What makes a better nanobody against an anti-sigma factor antagonist

The target was an anti-sigma factor antagonist from Acidimicrobiales, possibly a single domain of it: MSDELSRPALLDVTVDRGATSTTILLAGDLDPATAPTLAAAIDEVVADPTVDALVLDLAGLAFVDSSGLRAFVTAREALADRGTGLVLRNPSPNTRRLLDITGLGEIIAVE

The starting nanobody, numbered sequentially along its chain, was: QVQLQESGGGLVQAGGSLRLSCAASGNSFSDEAFGWYRQAPGKEREFVAAILEDGYTNYADSVKGRFTISRDNAKNTVYLQMNSLKPEDTAVYYCASDQSDYWGQGTQVTVSS

Computed backbone of the complex, before any changes:
């Protein structure tokens, strides 16, 4: 209740561009307040036609909920339209459970 | 933590329909993702369908076009409408949420030819 006066936990987004693949490293919380930050980073990758693969590295995610999963789905949909692959890498046990129960691991590659 | 109760199973002829319900308790229902799973005798539990808090749905290929998952946030209930049922759909059906660790007793669906 009193947490409305504090800032939500932040999401740090680091983009590591390779020759044909790009890795976005996520650290912190992925939730409705921070999902736009990830969406903006993904939009930048989608705007770059030289990227053949996008990896979302989840090792630093402390929290993700069902409302935060929408960014992953949106990324997959945007990248599928141009044939660019999407991989989720290093999910925590809690994140892996969320992907399993929603079936998203059936439609997005998880490593 | 949310508690889930499955219901609506039964015996039905092939080609028939059933609607399963998953009643959830708790005050965070609208923020949760839910899924349906099933397990036939001697087989591993498999994904059937899921619905995210914003209404996005995901289905296993084997049920796409025949099953529809939905949610009613006013009733804290998730539904699985199962149409054009086949004997292969015979299984115990379980619901789950991202906030629940349990696999309960489920609800039995039996499709006879």
């Amino acid at each position: 209740m009193s947490d409305e006066l504090s800032r939500p936990a932040l999401l740090d987004v680091t983009v590591d561009r390779g020759a044909t693949s790009t890795t976005i490293l996520l650290a912190g919380d992925l939730d409705p307040a921070t999902a736009p930050t990830l969406a903006a980073a993904i939009d930048e990758v989608v705007a770059d036609p030289t990227v053949d693969a996008l990896v979302l590295d989840l090792a630093g995610l402390a929290f993700v909920d069902s409302s935060g999963l929408r960014a992953f789905v949106t990324a997959r949909e945007a990248l599928a339209d141009r044939g660019t692959g999407l991989v989720l890498r290093n999910p925590s046990p809690n994140t892996r459970r969320l992907l399993d129960i929603t079936g998203l691991g059936e439609i997005i590659a998880v490593e | 933590q949310v508690q889930l109760q499955e219901s609506g199973g039964g015996l039905v002829q092939a080609g028939g329909s059933l609607r399963l319900s998953c009643a959830a308790s708790g005050n965070s229902f609208s923020d949760e993702a839910f899924g349906w799973y099933r397990q036939a005798p001697g087989k591993e539990r498999e994904f059937v369908a899921a619905i995210l808090e914003d209404g996005y749905t995901n289905y296993a290929d084997s049920v796409k076009g025949r099953f529809t998952i939905s949610r009613d946030n006013a009733k804290n209930t998730v539904y699985l409408q199962m149409n054009s049922l086949k004997p292969e759909d015979t299984a115990v059906y379980y619901c789950a949420s991202d906030q629940s660790d349990y696999w309960g007793q489920g609800t039995q669906v039996t499709v006879s030819s």

All structures and binding changes described here were predicted by computation, and none was observed in an experiment.

Candidate 1. Y56R in CDR2 and S100N in CDR3 were together predicted to be very harmful. In the starting design, binder Tyr56 lay against target Val73, and the backbone of binder Ser100 hydrogen-bonded to target Arg97. The variant could not be placed reliably, so neither mutation could be singled out, although a positive charge near target Arg70 may have been unwelcome.

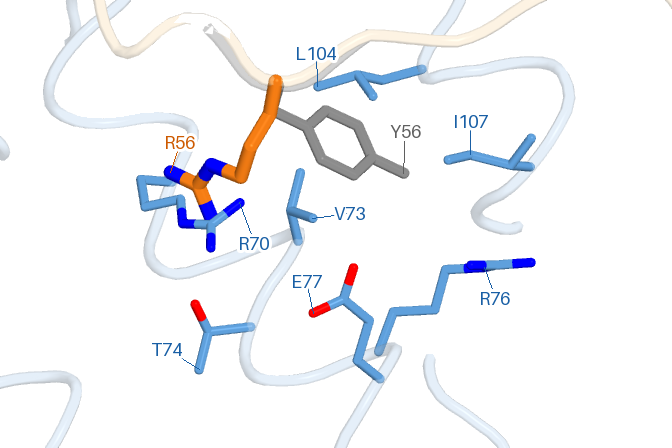
Y56R laid onto the earlier pose near target Arg70, Val73 and Glu77, with the old side chain gray, the new one orange and target residues blue. The close-ups each come from a single predicted structure, whose polar contacts are dashed; a bond that most other predictions lack is treated as absent in the text.

Candidate 2. With Y56L alone, the modelled interaction got weaker. Leucine touched target Arg70 instead of Val73. The longer, flat tyrosine probably covered that hydrophobic spot on the target helix better than a short aliphatic side chain could.

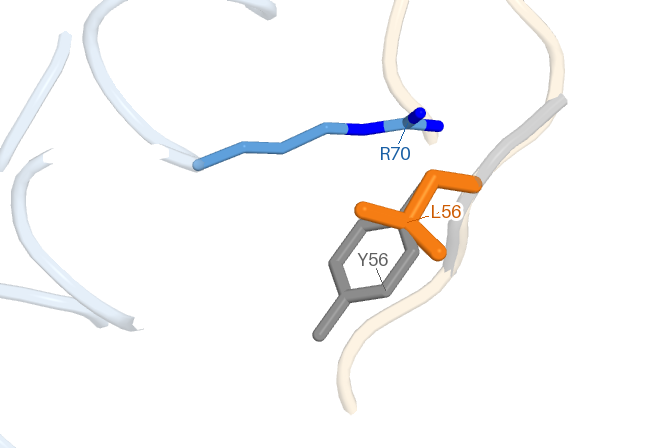
Y56L beside target Arg70, with the old binder laid onto the new pose.

Candidate 3. S28N, in CDR1, was predicted to be harmless but no improvement. Neither serine nor asparagine made a lasting contact with the target. A hydrogen bond appeared between the backbone of binder Asp98 and target Arg97, with no evident benefit, and the starting design remained the running best.

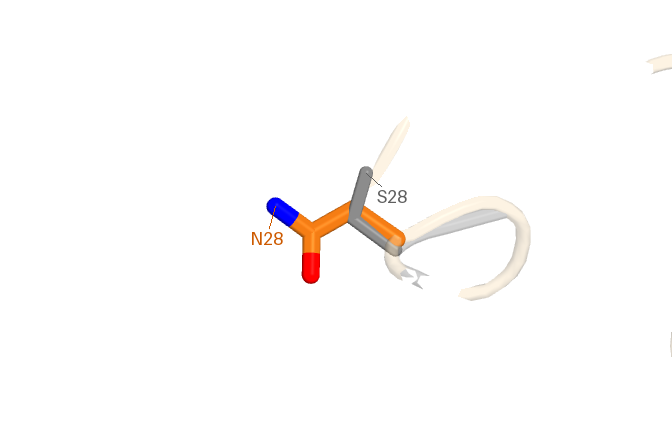
S28N, with the old binder laid onto the new pose and no target residue close enough to draw.

Candidate 4. S100Y was expected to leave affinity about the same. The backbone hydrogen bond from binder position 100 to target Arg97 gave way to a glancing contact, suggesting that the bond was dispensable and that the ring found little to cover.

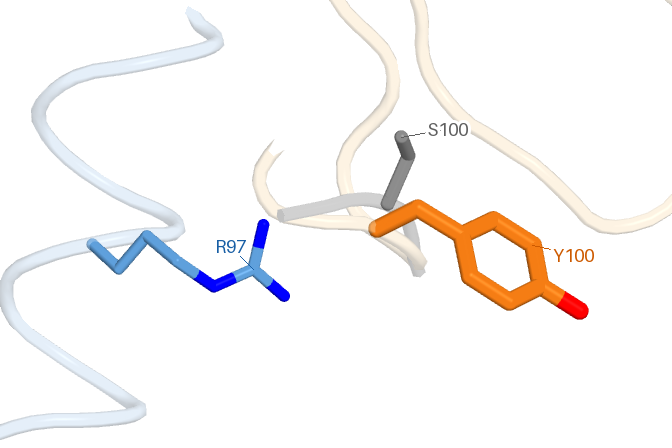
S100Y beside target Arg97.

Candidate 5. The CDR2 mutation E53D was computed to be neutral. Glutamate had rested against target Ser66, whereas the shorter aspartate hydrogen-bonded to it, and binder Leu52 gained contact with target Arg70. A new hydrogen bond at an edge often does little more than replace one to water, which may have applied here.

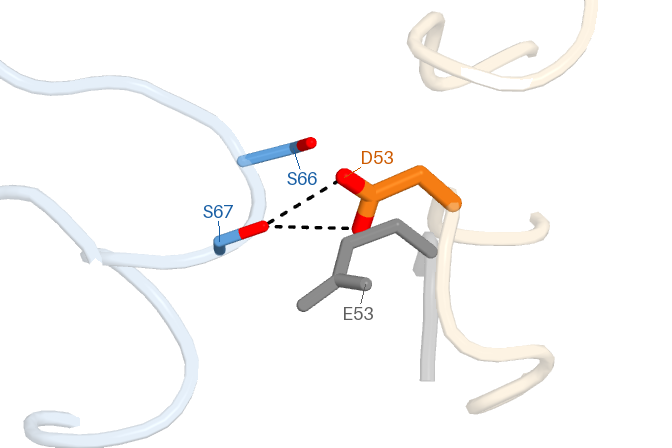
E53D with target Ser66 and Ser67.

Candidate 6. With S28T, the modelled interaction was essentially unchanged. Threonine, like serine and asparagine, formed no persistent contact with the target, so binder position 28 appeared to lie outside the interface.

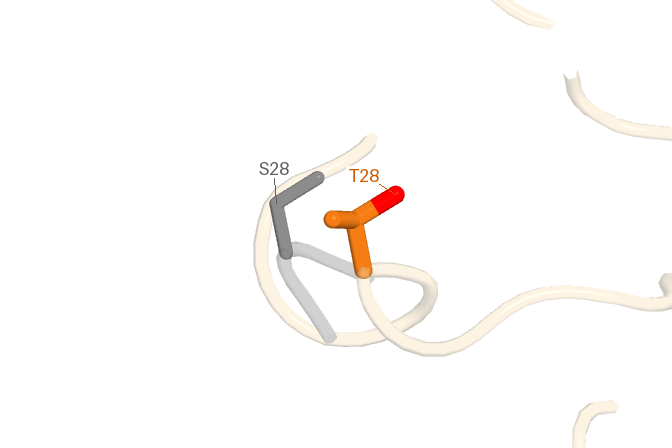
S28T, with no target residue near enough to be shown.

Candidate 7. The variant combining N58S in CDR2 with D98F in CDR3 was predicted to bind worse. Binder Asn58 had grazed target Thr102, Gly103, Leu104 and Ile107, while binder Asp98 had sat against target Leu98 and Ile101. No dependable pose emerged. Serine may have been too short or phenylalanine too bulky, but the pair could not separate these possibilities.

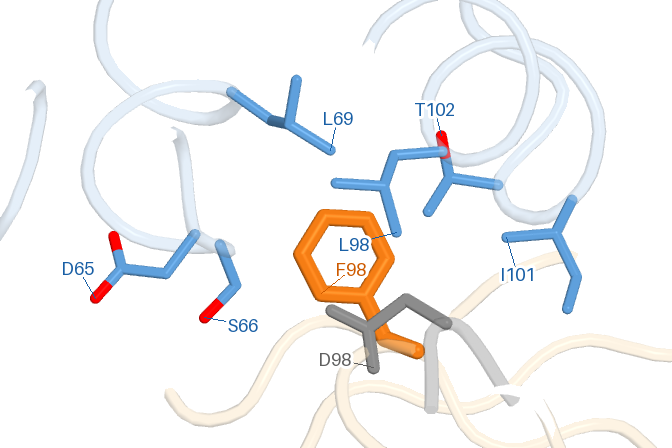
D98F among target Ser66, Leu69, Leu98, Ile101 and Thr102.

Candidate 8. D54E, in CDR2, was expected to reduce affinity. Binder Asp54 had formed a salt bridge with target Arg70, and the glutamate variant had no trustworthy pose. Because the charge was preserved, the result suggested that side-chain length mattered too: an extra methylene moves the carboxylate and makes it more mobile.

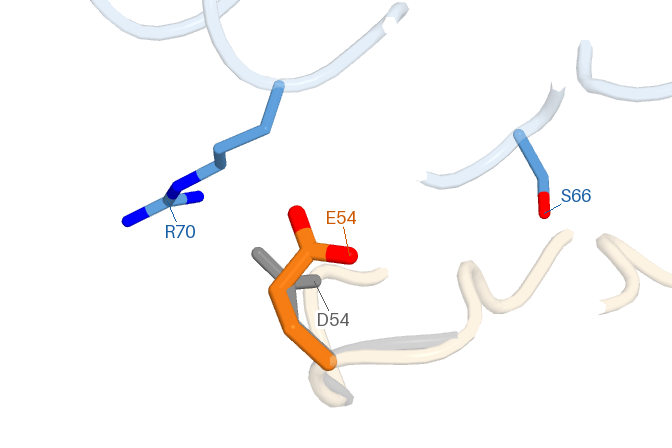
D54E laid onto the earlier pose, near target Ser66 and Arg70.

Candidate 9. Together, E32S and G35L in CDR1 were computed to be strongly unfavorable. Binder Glu32 had made no stable contact, and Gly35 had only skimmed target Ile101. The variant's placement was uncertain. A leucine might have filled the space that glycine left for Ile101, though the loss of the glutamate could also have contributed.

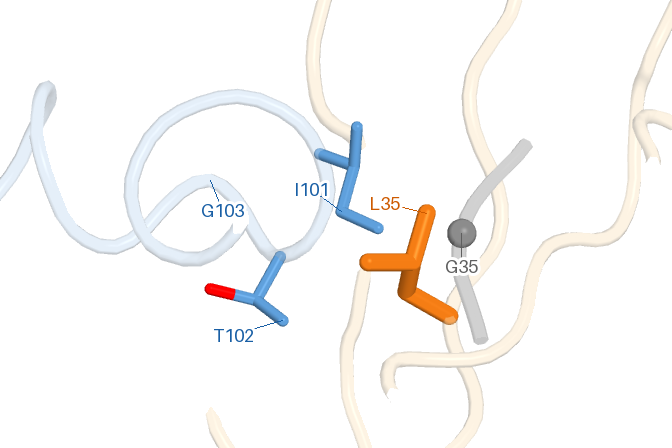
G35L near target Ile101, Thr102 and Gly103.

Candidate 10. F34V, also in CDR1, was expected to enhance affinity, and this variant became the running best. Phenylalanine had not engaged the target, and valine only brushed target Ile101, while binder Tyr37 lost its hydrogen bond to that residue's backbone. These contacts did not explain the gain. This position usually points into the nanobody core, so a shift in the loop was one possibility.

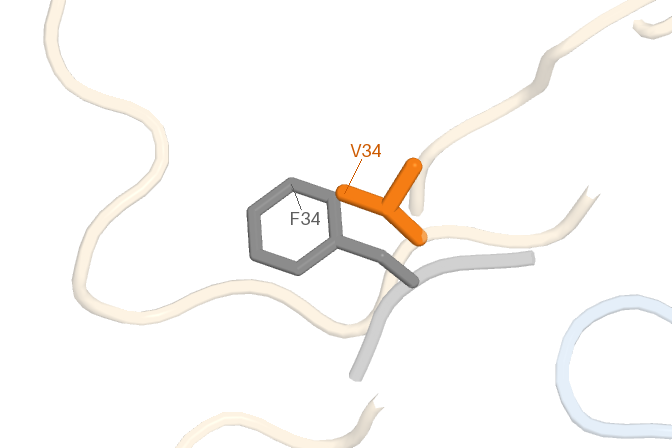
F34V, with no target residue within drawing distance.

Candidate 11. Adding D54W and D98W to the running best made the modelled interaction weaker. Binder Trp54 spread over target Ser66, Leu69, Arg70 and Val73 but gave up the Arg70 salt bridge. Binder Trp98 kept aspartate's backbone hydrogen bond to target Arg97 and its contact with target Leu98. Binder Tyr37 and Asn58 gained hydrogen bonds, while Leu52 and Tyr56 lost contacts. Broader coverage apparently failed to offset the lost charge pair, the added bulk, or both.

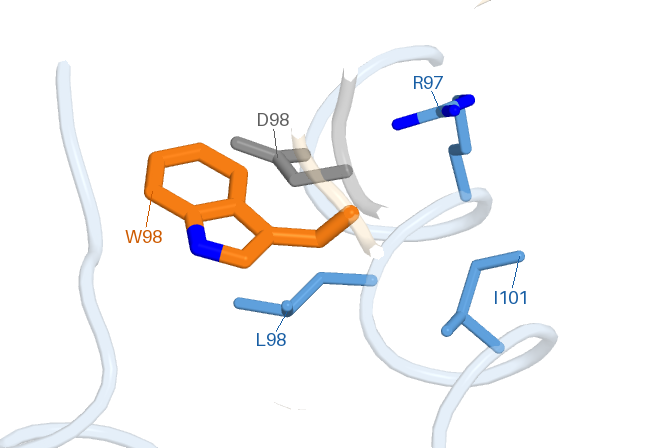
D98W with target Arg97, Leu98 and Ile101.

Candidate 12. The CDR2 pair L52I and N58L was predicted to be harmful. Binder Ile52 still touched target Ser66 and Thr102 but exchanged Arg70 for Leu69. Binder Asn58, which in the running best hydrogen-bonded to the backbone of target Thr102, became a leucine leaning on target Val73. The lost bond was a plausible cause, although neither mutation was tested alone.

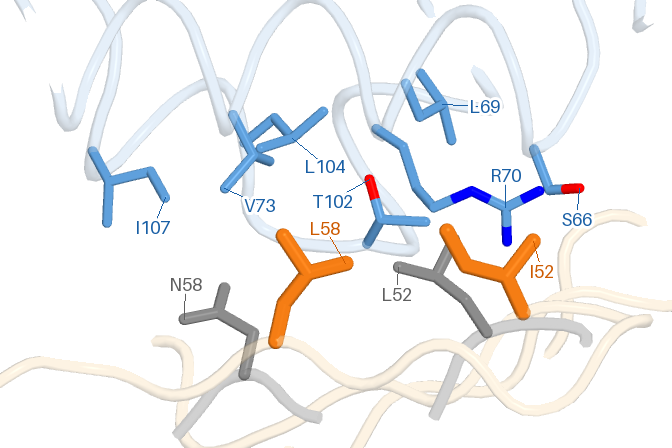
L52I and N58L with target Ser66, Leu69, Arg70, Val73 and Thr102.

Candidate 13. With A33I in CDR1, the nanobody was predicted to bind better, and the mutation joined F34V in the running best. Alanine had scarcely reached target Ser66, Ile101 and Thr102, whereas isoleucine settled against Ser66, Leu69 and Leu98. It probably filled an empty hydrophobic space between the target helices. Binder Glu53 also moved away from target Asp65, which may have eased repulsion between like charges.

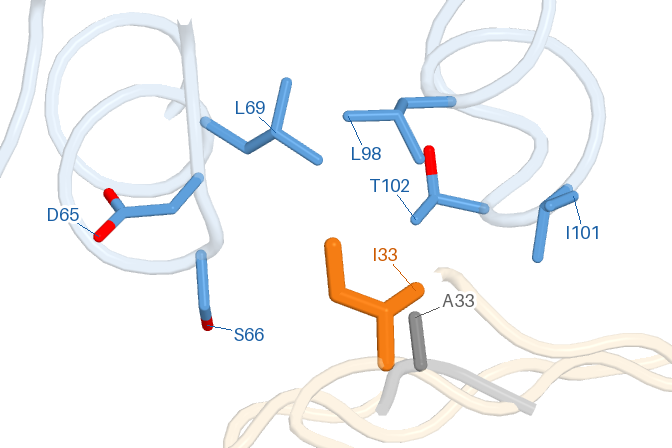
A33I among target Asp65, Ser66, Leu69, Leu98, Ile101 and Thr102.

Candidate 14. D54Q was expected to reduce affinity sharply. Aspartate had both lain against target Arg70 and formed a salt bridge with it, but neutral glutamine held no contact, and binder Leu52 lost touch with Arg70 too. Small gains at binder Ile33 and Glu53 did not compensate. Together with the glutamate result, this pointed to a need for both negative charge and short reach.

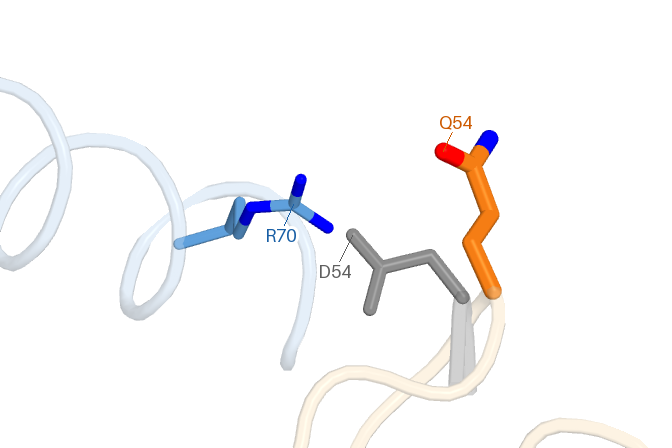
D54Q beside target Arg70.

Candidate 15. E53V and D98V together were computed to be favorable, and both entered the running best. Binder Val53 kept the backbone hydrogen bond to target Ser66 and added close contact with it. Binder Val98 nestled against target Ile101 and hydrogen-bonded through its backbone to target Arg97, residues that aspartate had only grazed in the previous best. Binder Asn58 gained a bond to the backbone of target Gly103 and contact with Leu104. Binder Tyr37 switched its bond from target Asp100 to Ile101, and binder Ser97 lost its bond to target Arg97. Removing acids near target Asp65 and a hydrophobic patch made chemical sense, but the credit could not be divided.

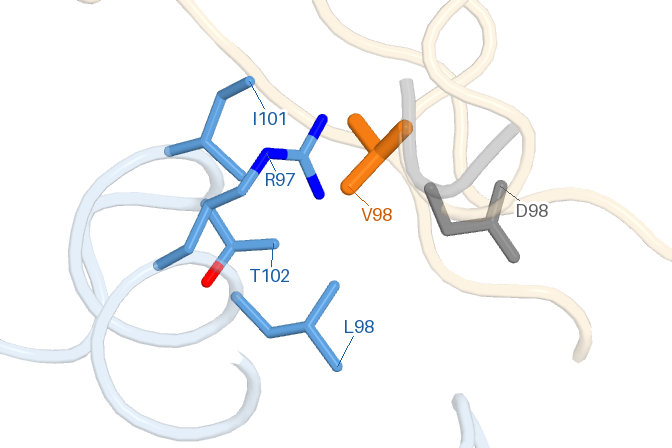
D98V with target Arg97, Leu98, Ile101 and Thr102.

Candidate 16. With N58I, the modelled interaction got much weaker. Isoleucine preserved the contact with target Leu104 but could not reproduce asparagine's hydrogen bonds to the backbone of target Thr102 and Gly103. A new bond from binder Tyr56 to target Glu77 did not make up for them. The amide seemed to matter, consistent with the earlier serine and leucine variants.

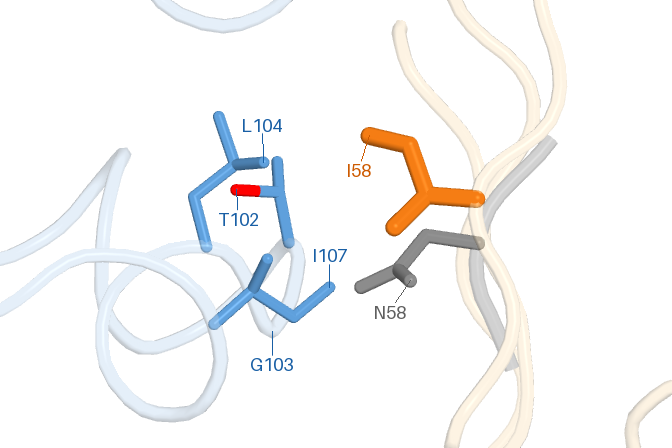
N58I beside target Thr102, Gly103, Leu104 and Ile107.

Candidate 17. Q99E and D101P, both in CDR3, were jointly predicted to be very harmful. Binder Gln99 had hydrogen-bonded to the backbone of target Ser66, whereas glutamate made no lasting contact. Proline at binder position 101 only skimmed target Arg97, where aspartate had formed a salt bridge. Binder Val98 and Trp103 also came away from target Ile101. Despite gains at binder Tyr37, Leu52 and Ser97, the loop appeared to have lost its anchors, through either mutation or both.

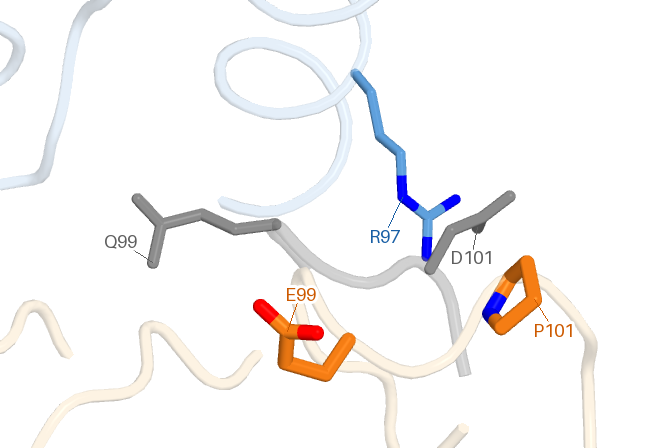
Q99E and D101P with target Arg97, the old binder laid onto the new pose.

Candidate 18. V98F was computed to be strongly unfavorable. Phenylalanine kept the backbone hydrogen bond to target Arg97 and touched target Asn94, Arg97 and Leu98, but it left Ile101, as did binder Trp103. Binder Leu52 gained contact with target Thr102. The ring was probably too large to preserve the fit around Ile101, and the earlier variants with aromatics here had also been predicted to bind worse.

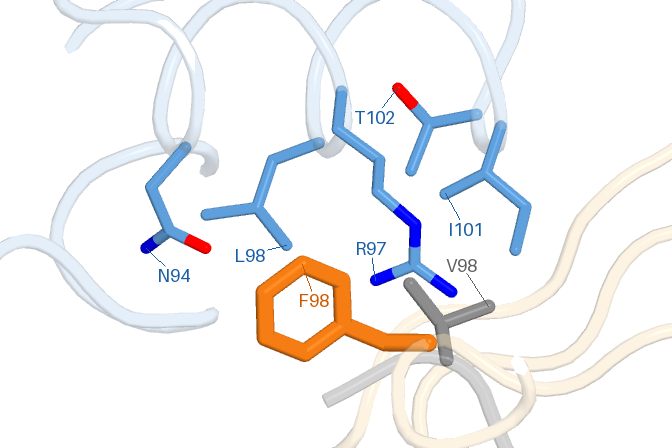
V98F among target Asn94, Arg97, Leu98, Ile101 and Thr102.

The best design overall was candidate 15, carrying A33I, F34V, E53V and D98V. Its modelled interface was confident, and it was predicted to bind far better than the starting nanobody.

Its sequence was: QVQLQESGGGLVQAGGSLRLSCAASGNSFSDEIVGWYRQAPGKEREFVAAILVDGYTNYADSVKGRFTISRDNAKNTVYLQMNSLKPEDTAVYYCASVQSDYWGQGTQVTVSS

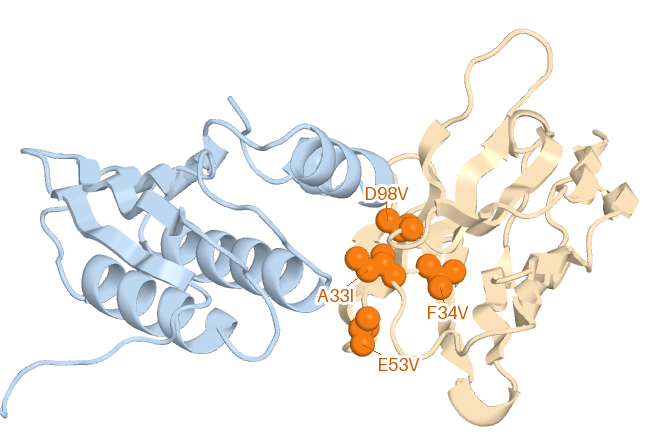
The whole final complex, with the target pale blue, the binder pale orange and the side chains that differ from the start as orange spheres.

The predictions favored a binder that covered the target's hydrophobic helical surface closely while pairing its arginines with acids. Binder Tyr37, Val98 and Trp103 surrounded target Ile101, binder Phe47 and Ala50 covered target Thr102, and binder Leu52 and Tyr56 lay along target Arg70, with the tyrosine also reaching Val73. Compact, branched side chains were favored at binder positions 33 and 34, and jointly at 53 and 98.

The preferred polar anchors were more specific: a short acid at binder position 54 for target Arg70, and an asparagine at 58 for the backbone of target Thr102 and Gly103. Binder Gln99 and Asp101, which held target Ser66 and Arg97, also appeared worth keeping, though they were only changed together. Binder positions 28 and 100 tolerated the mutations tried without benefiting. The predictions argued against lengthening or neutralizing Asp54, replacing Asn58 or Tyr56, and putting an aromatic ring at 98 or, less certainly, bulk at 35.